The target is a DUF493 domain-containing protein from Myxococcota, possibly a single domain of it: MAQSTRRAPERELIESQHEFPGEYLIKAFGPASATFREGAVAAARGAVGDRVSVSERLSSKGNSVCVTLVLQAQTVDEVIATYERLHELSELKLIL

The starting binder is an antibody Fv: VH: EVQLVESGGGLVQPGGSLRLSCAASGFTSSLYEMHWVRQAPGKGLEWVSAISGSEGSTYYADSVKGRFTISRDNSKNTLYLQMNSLRAEDTAVYYCAREKYHRGGSTIIFDVWGQGTLVTVSS VL: DIQMTQSPSSLSASVGDRVTITCQASQDVADVLNWYQQKPGKAPKLLIYDASKLHTGVPSRFSGSGSGTDFTFTISSLQPEDIATYYCQQVWDDPWTFGQGTKVEIK

The two are predicted to dock like this:
């Protein structure tokens, strides 16, 4: 199932709540598969290179994973690019 | 002060129509995902509908699909719910709610609620 | 739809008591679960999001925990102003369903 809901906040809202350069956290949820987990990391790295810290948390049943991406973003554009790349993942369930 | 105020509720016969309004103040509602949530008398909360920020994408619970339409007028900072083909089970207090901006991403967390407006569907 | 079942449906407790409410999801919702308080005649108010995160301005006696299907909401020391109905809400999949509520009273 493809979610039609765009999860990137409006640029103006991001800019009103954050200073850039700065830290920006994104949680991506999907199946606990290597494909999804590696894809989420690659999405962030495609936008910010090595300026991302990654952690994972499996659901209690082990079927789902939350990949936490902590970006050291230079600009709001890097945040938006990360959201856009994440939405290209076919197994993405939702972003927080 | 951030505030949501609903209006437009009332008594309507089955099959009738009603339009609810939700006036936002203290923030620009078009930057947020906005929702309608209802509560039947003496019952719990039920999500009804959502409209996304500048994209304007709309979402509906199955129980209201095809009968209800969410919309907004950004020049008035106001959210609407057009309700058609009303049924007795649509009787509820209708709340509008703002989706919280959270940790740099949009989430389905309702941090601001209006006071609600009562819709009663009965003959 | 994902069904959310709260336990108990109601409870009575004394001021100062520890109060625990549980919420069970019909399928795995990771940690995307919120808790709301609704005082009589008032709109709901957000207390906890992401299962365990306290919303700004919410007293520290409120807490949440859990992931997957089983979630717990705790009031560490019940106060008179905590008389309300408490709702959990999953936000994993639409429709974003609420639990049926737990009514908390002072006795």
């Amino acid at each position: 199932m493809a979610q039609s809901t765009r999860r990137a906040p409006e640029r103006e809202l991001i800019e009103s709540q954050h200073e850039f350069p700065g830290e920006y956290l994104i949680k991506a949820f999907g199946p606990a598969s290597a494909t999804f987990r590696e894809g989420a990391v690659a999405a962030a790295r495609g936008a910010v290179g090595d300026r991302v810290s990654v952690s994972e948390r499996l659901s209690s049943k082990g079927n789902s994973v939350c990949v936490t991406l902590v970006l050291q973003a230079q600009t709001v554009d890097e945040v938006i690019a990360t959201y856009e790349r994440l939405h290209e993942l076919s197994e993405l369930k939702l972003i927080l | 002060e951030v505030q949501l105020v609903e209006s437009g509720g009332g008594l309507v016969q089955p099959g009738g129509s009603l339009r609810l309004s939700c006036a936002a103040s203290g923030f620009t509602s078009s930057l947020y995902e906005m929702h309608w949530v209802r509560q039947a008398p003496g019952k719990g909360l039920e999500w009804v509908s959502a409209i996304s920020g500048s994209e304007g994408s709309t979402y509906y619970a199955d129980s209201v699909k095809g009968r209800f339409t969410i919309s907004r007028d950004n020049s008035k900072n106001t959210l609407y719910l057009q309700m058609n083909s009303l049924r007795a089970e649509d009787t509820a207090v209708y709340y509008c709610a703002r989706e919280k901006y959270h940790r740099g991403g949009s989430t389905i967390i309702f941090d601001v609620w209006g006071q609600g407006t009562l819709v009663t569907v009965s003959s | 739809d994902i069904q959310m079942t709260q336990s108990p449906s109601s409870l009575s407790a004394s001021v100062g008591d520890r109060v625990t409410i549980t919420c069970q999801a019909s399928q795995d919702v990771a940690d995307v679960l919120n808790w709301y308080q609704q005082k009589p005649g008032k709109a709901p108010k957000l207390l906890i999001y992401d299962a365990s995160k306290l919303h700004t301005g919410v007293p520290s006696r409120f807490s949440g925990s859990g992931s997957g299907t089983d979630f717990t909401f705790t009031i560490s020391s019940l106060q008179p102003e905590d008389i309300a109905t408490y709702y959990c809400q999953q936000v994993w999949d639409d429709p974003w369903t609420f639990g049926q509520g737990t009514k908390v009273e002072i006795k």

Numbering is sequential along each chain. Binder residues carry the prefix VH or VL, and residues without a prefix belong to the target. All structures and changes in binding come from computational prediction, with nothing measured at the bench.

The site spans an N-terminal loop, the helix after it and a set of strands. VH meets the loop and helix: VH S54 hydrogen-bonds to E10, VH L31 lies against E10, E12 and L13, and VH Y101 reaches P9, L13, Q17 and H18. On the strands, VL A30, VL V32 and VL W92 gather around F29. Salt bridges join VL D31 to R57, VL D50 to K27 and VL D93 to K93. This design is the first baseline, and a mutant replaces the baseline only by improving on it.

The first mutant, VH S54Y + VL D28T, is predicted to bind far worse. In the baseline, VH S54 bonds to E10, while VL D28 bonds to S59 and rests against K61. The mutant cannot be placed reliably on the target, so its contacts are unknown. Losing either small polar side chain could be responsible.

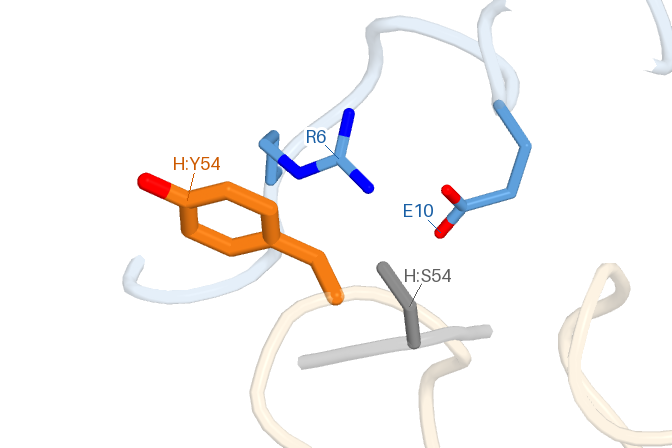
VH S54Y is overlaid on the baseline pose near R6 and E10, with the old side chain gray, the new one orange and target residues blue. Here and below, any dashes link polar atoms that lie close in one sampled model; the text goes by what most predictions agree on, which may be fewer bonds.

VH E33Y + VH Y101L + VL V32L leaves predicted binding about the same. VH L101 keeps L13 and Q17 but gives up P9 and the hydrogen bond to H18. VL L32 touches only F29, and VH Y33 finds no lasting partner. New contacts from VH G105 to K27 and from VH I108 to L96 may offset the losses. The baseline stands.

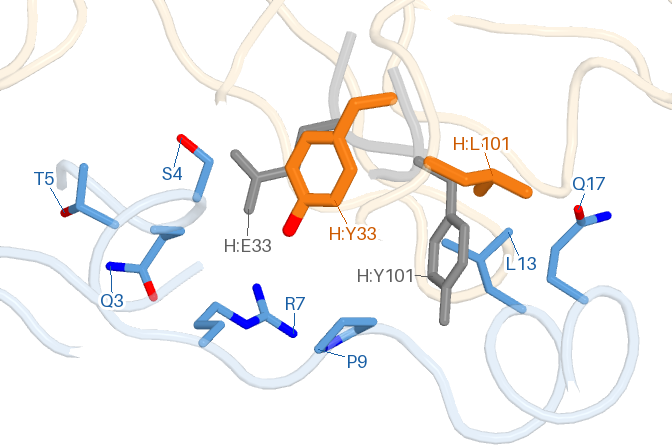
VH Y101L and VH E33Y are shown with Q3, R7, P9, L13 and Q17.

With VH G104N, the Fv is predicted to bind better. The glycine's backbone bonds to Y24 and Y83 disappear, and the asparagine merely grazes L25, so local contacts do not explain the gain. It may come from the accompanying shift in pose, which brings VH Y59 onto Q3, VH Y101 onto I14 and VH I108 onto L96. This mutant becomes the baseline.

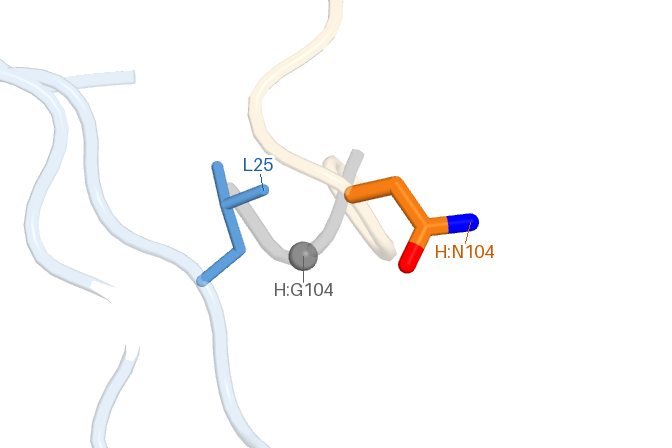
VH G104N is shown beside L25, with the earlier binder overlaid on the new pose.

Next comes VH L31Y + VH T107S + VL A30F, which is predicted to bind far better. VL A30 only brushes S59 and S64, whereas the phenylalanine lies against F29, R57, L58, S59, S64, V65 and C66. VH Y31 keeps E12 but not E10, and VH S107 stays at the margin of L96. A ring covering a broad patch of strand surface is the likeliest explanation, although the mutant does not isolate it. All three swaps are carried forward.

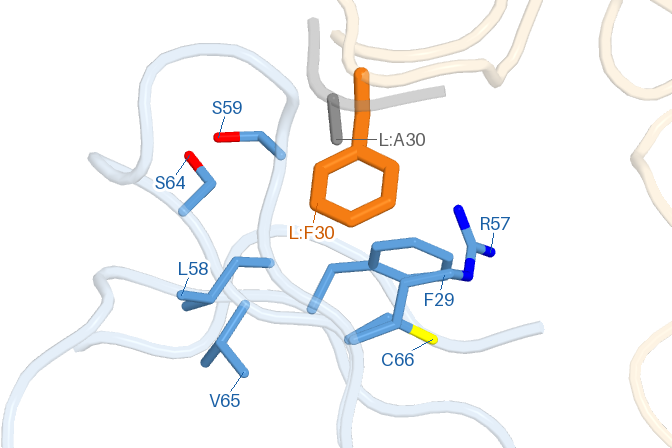
VL A30F is shown among F29, R57 to S59 and S64 to C66.

VH G105P is predicted to bind worse and is dropped. The glycine skims L25, K27 and L96, while the proline presses on K27, and elsewhere VL D94 loses touch with Q3. Proline restricts the backbone and removes its amide hydrogen, which may cost this CDR-H3 loop more than the added contact returns.

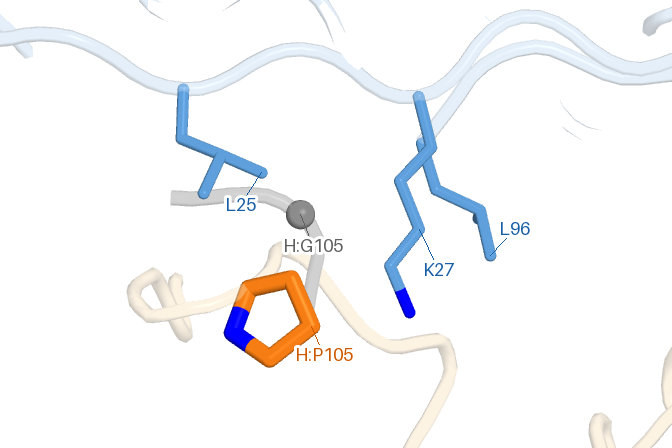
VH G105P is shown with L25, K27 and L96.

For VH S57D + VH E99Y + VL F30S, predicted binding is far worse. VH D57 gains a salt bridge to R7, but VH Y99 forfeits one to R6, and VL S30 retains only F29 from the ring's patch. The pose also moves, taking VH Y101 off L13 and Q17. Uncovering the strands plausibly contributes, though the VH swaps may share the blame.

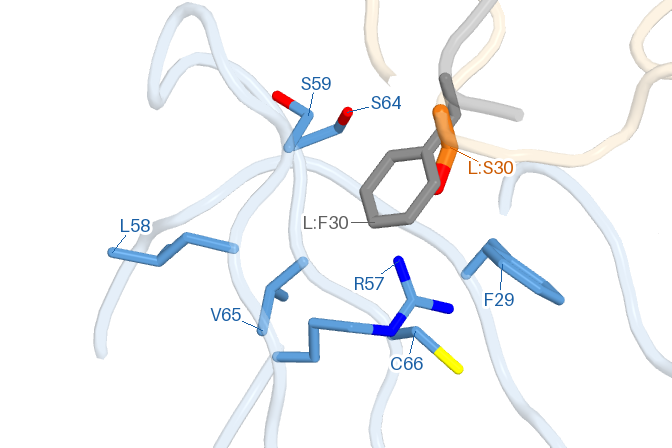
VL F30S is shown against F29, R57 to S59 and S64 to C66.

VH N104G + VL F30A + VL D31G is also predicted to bind far worse. No dependable pose emerges, so only what is removed can be described: the hydrogen bond that VH N104 now makes to the L25 backbone, the ring of VL F30, and the salt bridge from VL D31 to R57. Two of these swaps reverse parts of earlier gains, and none is kept.

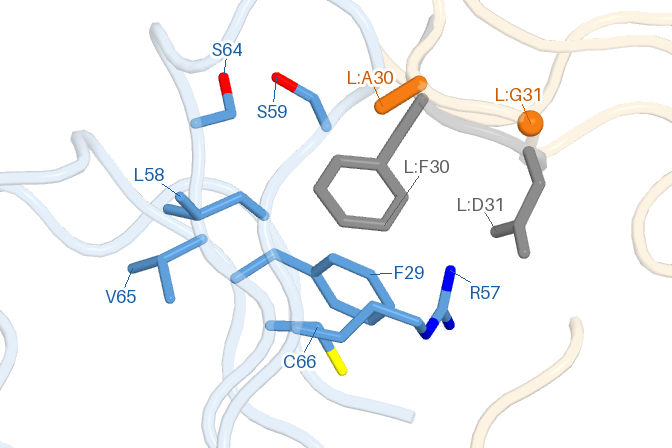
VL F30A and VL D31G are overlaid on the baseline pose near F29, R57 to S59 and S64 to C66.

The pair VH Y31K + VL F30M is predicted to bind worse. Methionine reaches the same patch as phenylalanine except for L58, but a flexible chain may fill it less snugly than a flat ring. VH K31 leaves E12, despite their opposite charges, and only just reaches L13. Either swap could account for the decline.

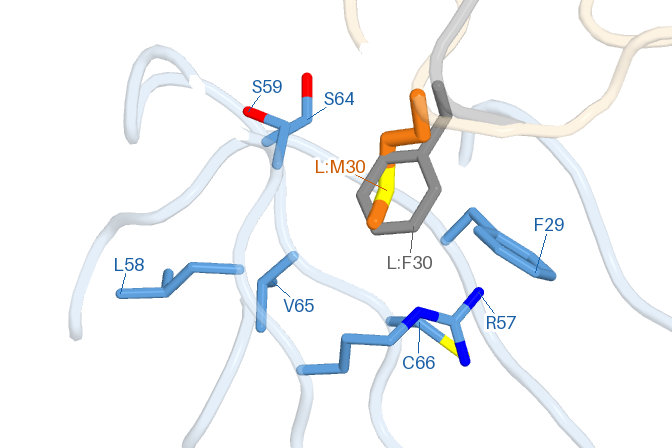
VL F30M is shown with F29, R57 to S59 and S64 to C66.

On its own, VH S54K makes little difference to predicted binding. The lysine keeps the backbone bond and packing with E10, and trades the serine's side-chain hydrogen bond to E10 for a salt bridge to E12. One polar interaction seems to pay for the other, and the baseline is unchanged.

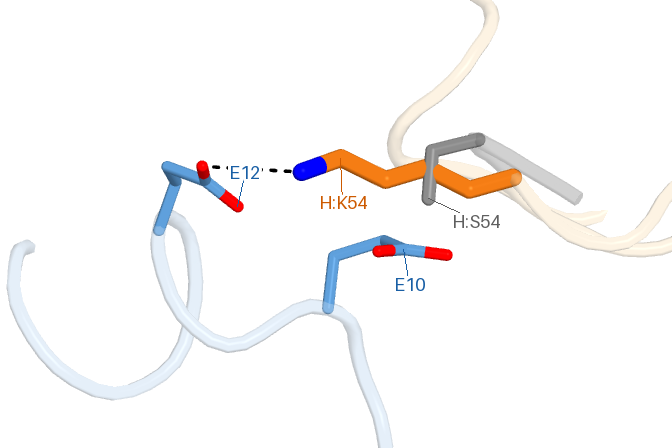
VH S54K is shown beside E10 and E12.

The combination VH S54K + VH S57R + VH E99L is predicted to bind better. VH K54 again pairs with E12. VH L99 gives up the salt bridge to R6 and leans on R7, while VH R57 brings a positive charge near R6, which would ordinarily be unfavorable. Around them the contacts reorganize: VH E33 bonds to Q3 and pairs with R7, and VH Y101 gains R7 while losing contacts with L13, Q17 and H18.

Since VH S54K alone is neutral, the gain appears to need at least one of the other swaps, perhaps through this new hold on the N-terminal loop. All three enter the baseline.

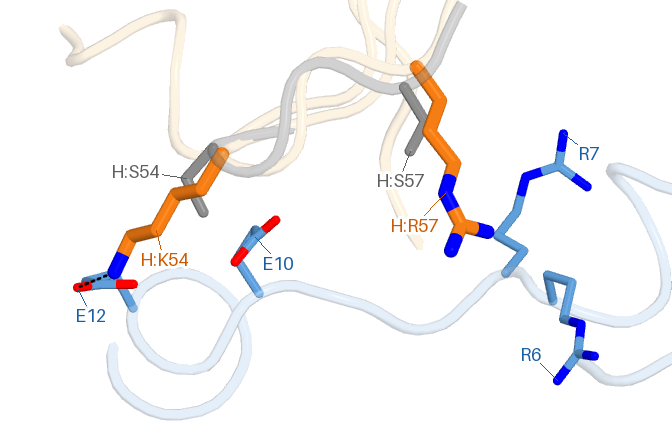
VH S54K and VH S57R are shown with R6, R7, E10 and E12.

VH G53Y + VH S106V + VH S107T is predicted to bind worse. VH Y53 bonds to E10, but VH K54 loses its hold on that residue. VH S106 touches K27 and makes a backbone bond to it, whereas the valine lies against L25 instead. VH T107 remains peripheral to L96. The larger side chains seem to displace existing interactions as they make their own.

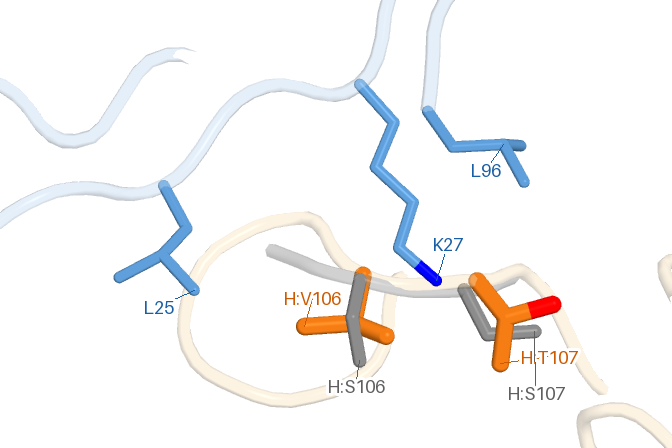
VH S106V and VH S107T are shown with L25, K27 and L96.

With VH G53H + VL F30W, the Fv is predicted to bind far worse. Tryptophan touches the same residues as phenylalanine, so those contacts offer no explanation, although the larger ring may fit less comfortably. VH H53 bonds to E10 and the A8 backbone, while VH K54 loses its backbone bond to E10 and its bridge to E12. Both replacements of VH G53 thus coincide with disruption next door, suggesting that this position needs to stay small.

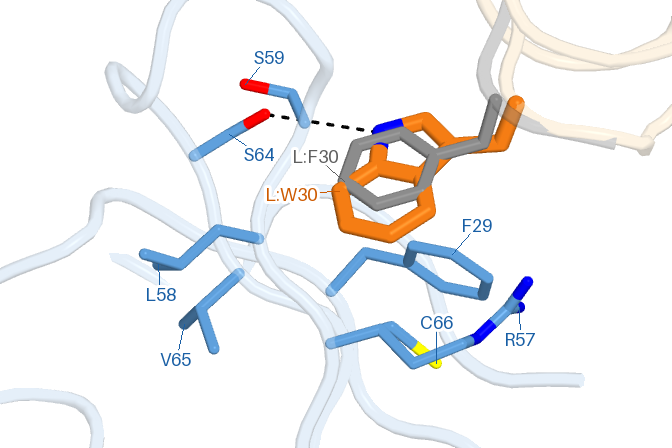
VL F30W is shown among F29, R57 to S59 and S64 to C66.

The mutant VH Y31L + VH K54S + VL F30E is likewise predicted to bind far worse. VH L31 still touches E12, but VH S54 keeps only its backbone bond to E10. VL E30 forms a salt bridge to R57 while its packing shrinks to F29 and S59. A charge pair is probably poor compensation for the surface that the ring covers.

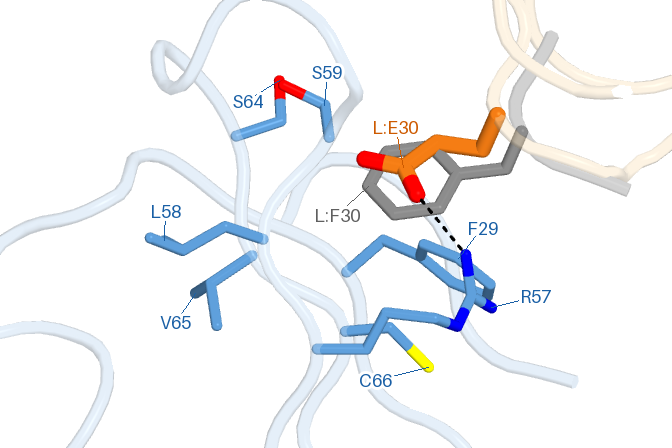
VL F30E is shown against F29, R57 to S59 and S64 to C66.

VL D93N is predicted to bind about as well as the baseline. A hydrogen bond to K93 replaces the aspartate's salt bridge and packing, which suggests that a neutral polar partner is enough for this lysine. The swap is not adopted.

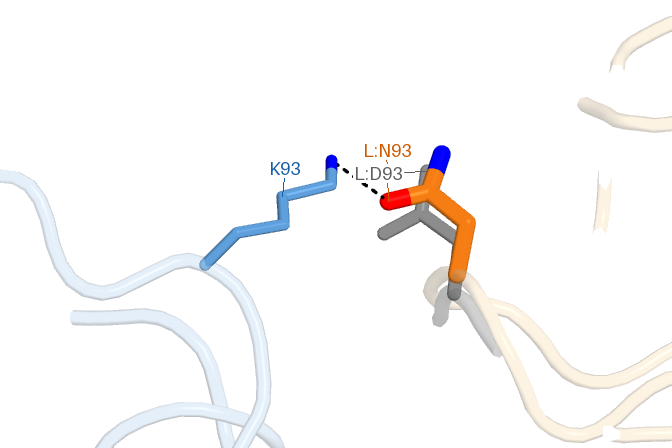
VL D93N is shown beside K93.

Predicted binding is worse with VH L99K. The leucine rests on R7, whereas the lysine bonds to the S4 backbone. The pose changes, VH E33 loses Q3, and VH Y101 leaves R7 and A8 for its earlier partners L13, Q17 and H18. A positive charge may be unwelcome so near R6 and R7, undoing part of the arrangement seen with leucine.

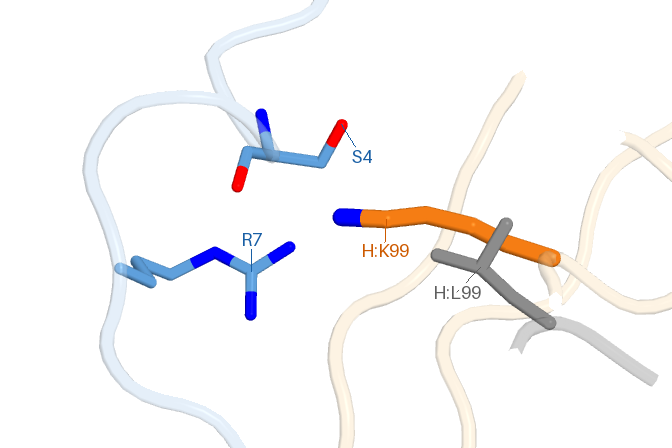
VH L99K is shown with S4 and R7.

VH Y59K has no clear effect on predicted binding. The lysine keeps the tyrosine's contact with Q3 and adds S4, but it approaches the like charge of R7, and VH E33 loses its bond to Q3. These effects may cancel, and the tyrosine stays.

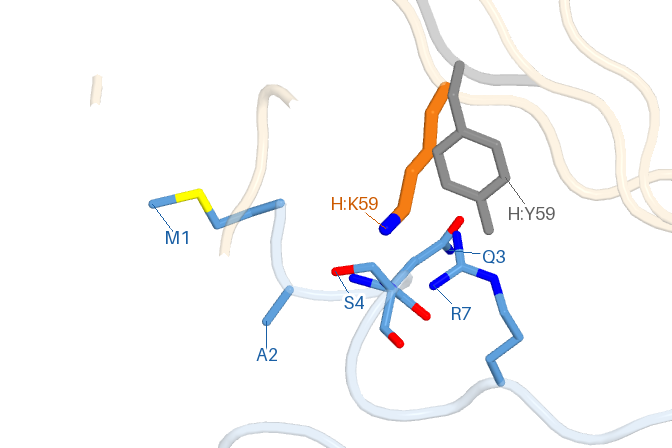
VH Y59K is shown with M1 to S4 and R7.

VH K100Q + VH R103P is predicted to bind better. VH Q100 hydrogen-bonds to Q17, which the lysine scarcely reaches. VH P103 loses the arginine's backbone bond to H18 and only grazes Q17. Elsewhere, VH L99 comes off R7, and VL K53 no longer sits near the like charge of K27. The new bond, a stiffer loop or the removal of two positive charges facing a largely basic site could each help. Both swaps join the baseline.

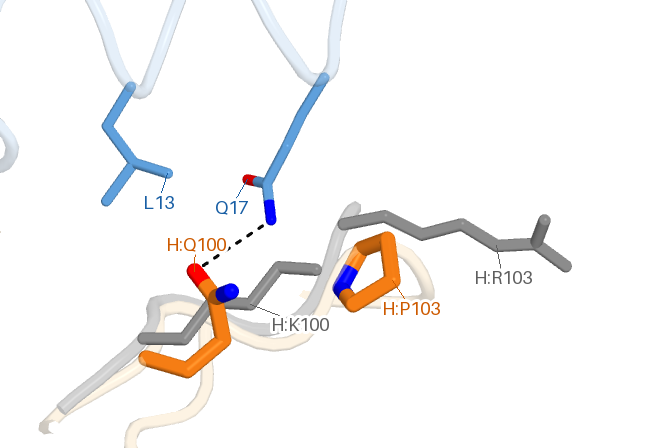
VH K100Q and VH R103P are shown with L13 and Q17.

For VH Y31R + VL F30V + VL P95D, the prediction is far worse binding. VH R31 adds a salt bridge to E12, but VL V30 reaches only F29, and VL D95 lacks even the proline's faint contact with M1. VL D93 also parts from K93. Valine is hydrophobic but probably too short to span the strand patch, although the other swaps may contribute.

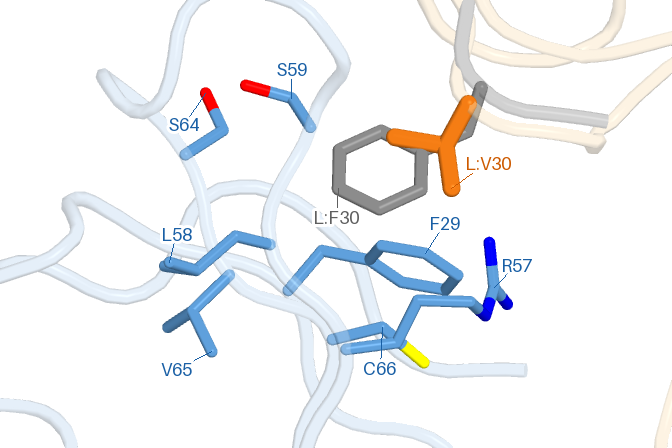
VL F30V is shown with F29, R57 to S59 and S64 to C66.

The best design overall carries VH L31Y + VH S54K + VH S57R + VH E99L + VH K100Q + VH R103P + VH G104N + VH T107S + VL A30F. It is predicted to bind far better than the starting Fv, and its interface is modelled with confidence.

Its sequence is: VH: EVQLVESGGGLVQPGGSLRLSCAASGFTSSYYEMHWVRQAPGKGLEWVSAISGKEGRTYYADSVKGRFTISRDNSKNTLYLQMNSLRAEDTAVYYCARLQYHPNGSSIIFDVWGQGTLVTVSS VL: DIQMTQSPSSLSASVGDRVTITCQASQDVFDVLNWYQQKPGKAPKLLIYDASKLHTGVPSRFSGSGSGTDFTFTISSLQPEDIATYYCQQVWDDPWTFGQGTKVEIK

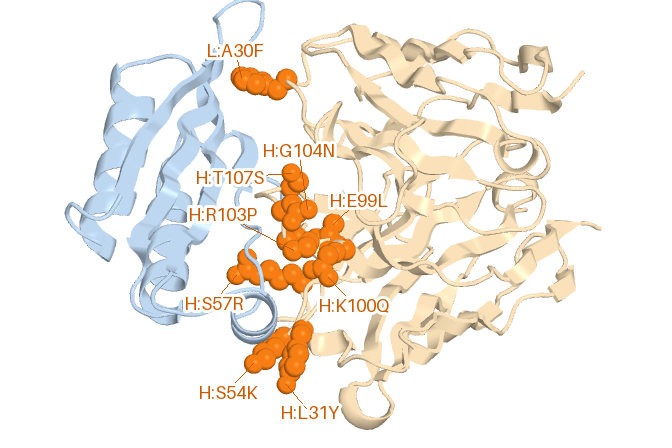
The whole final complex is shown with the target pale blue, the binder pale orange and side chains that differ from the start as orange spheres.

On the strands, the predictions favor phenylalanine at VL 30, covering F29, R57 to S59 and S64 to C66. Every mutant that replaces it fares worse, whether the substitute is smaller, larger or charged, and the one with methionine suffers least. Each also carries other swaps, so the case rests on the consistent pattern. VL V32 and VL W92 extend the hydrophobic contact over F29 and L94, while aspartates at VL 31, VL 50 and VL 93 meet R57, K27 and K93. Asparagine serves about equally well at VL 93.

Along the N-terminal loop and helix, the favored design places VH Y31 and VH K54 against E12, VH E33 and VH Y101 against R7, and VH Q100 against Q17. Serine or lysine suits VH 54, each keeping the backbone bond to E10. In CDR-H3, the predictions favor uncharged residues: leucine at VH 99, glutamine at VH 100 together with proline at VH 103, and asparagine at VH 104. They argue against lysine at VH 99 and proline at VH 105 and, less directly, against bulky rings at VH 53 or VH 54 and branched side chains at VH 106 and VH 107. An added salt bridge is no assurance of better predicted binding, least of all when the aromatic cover on the strands is lost with it.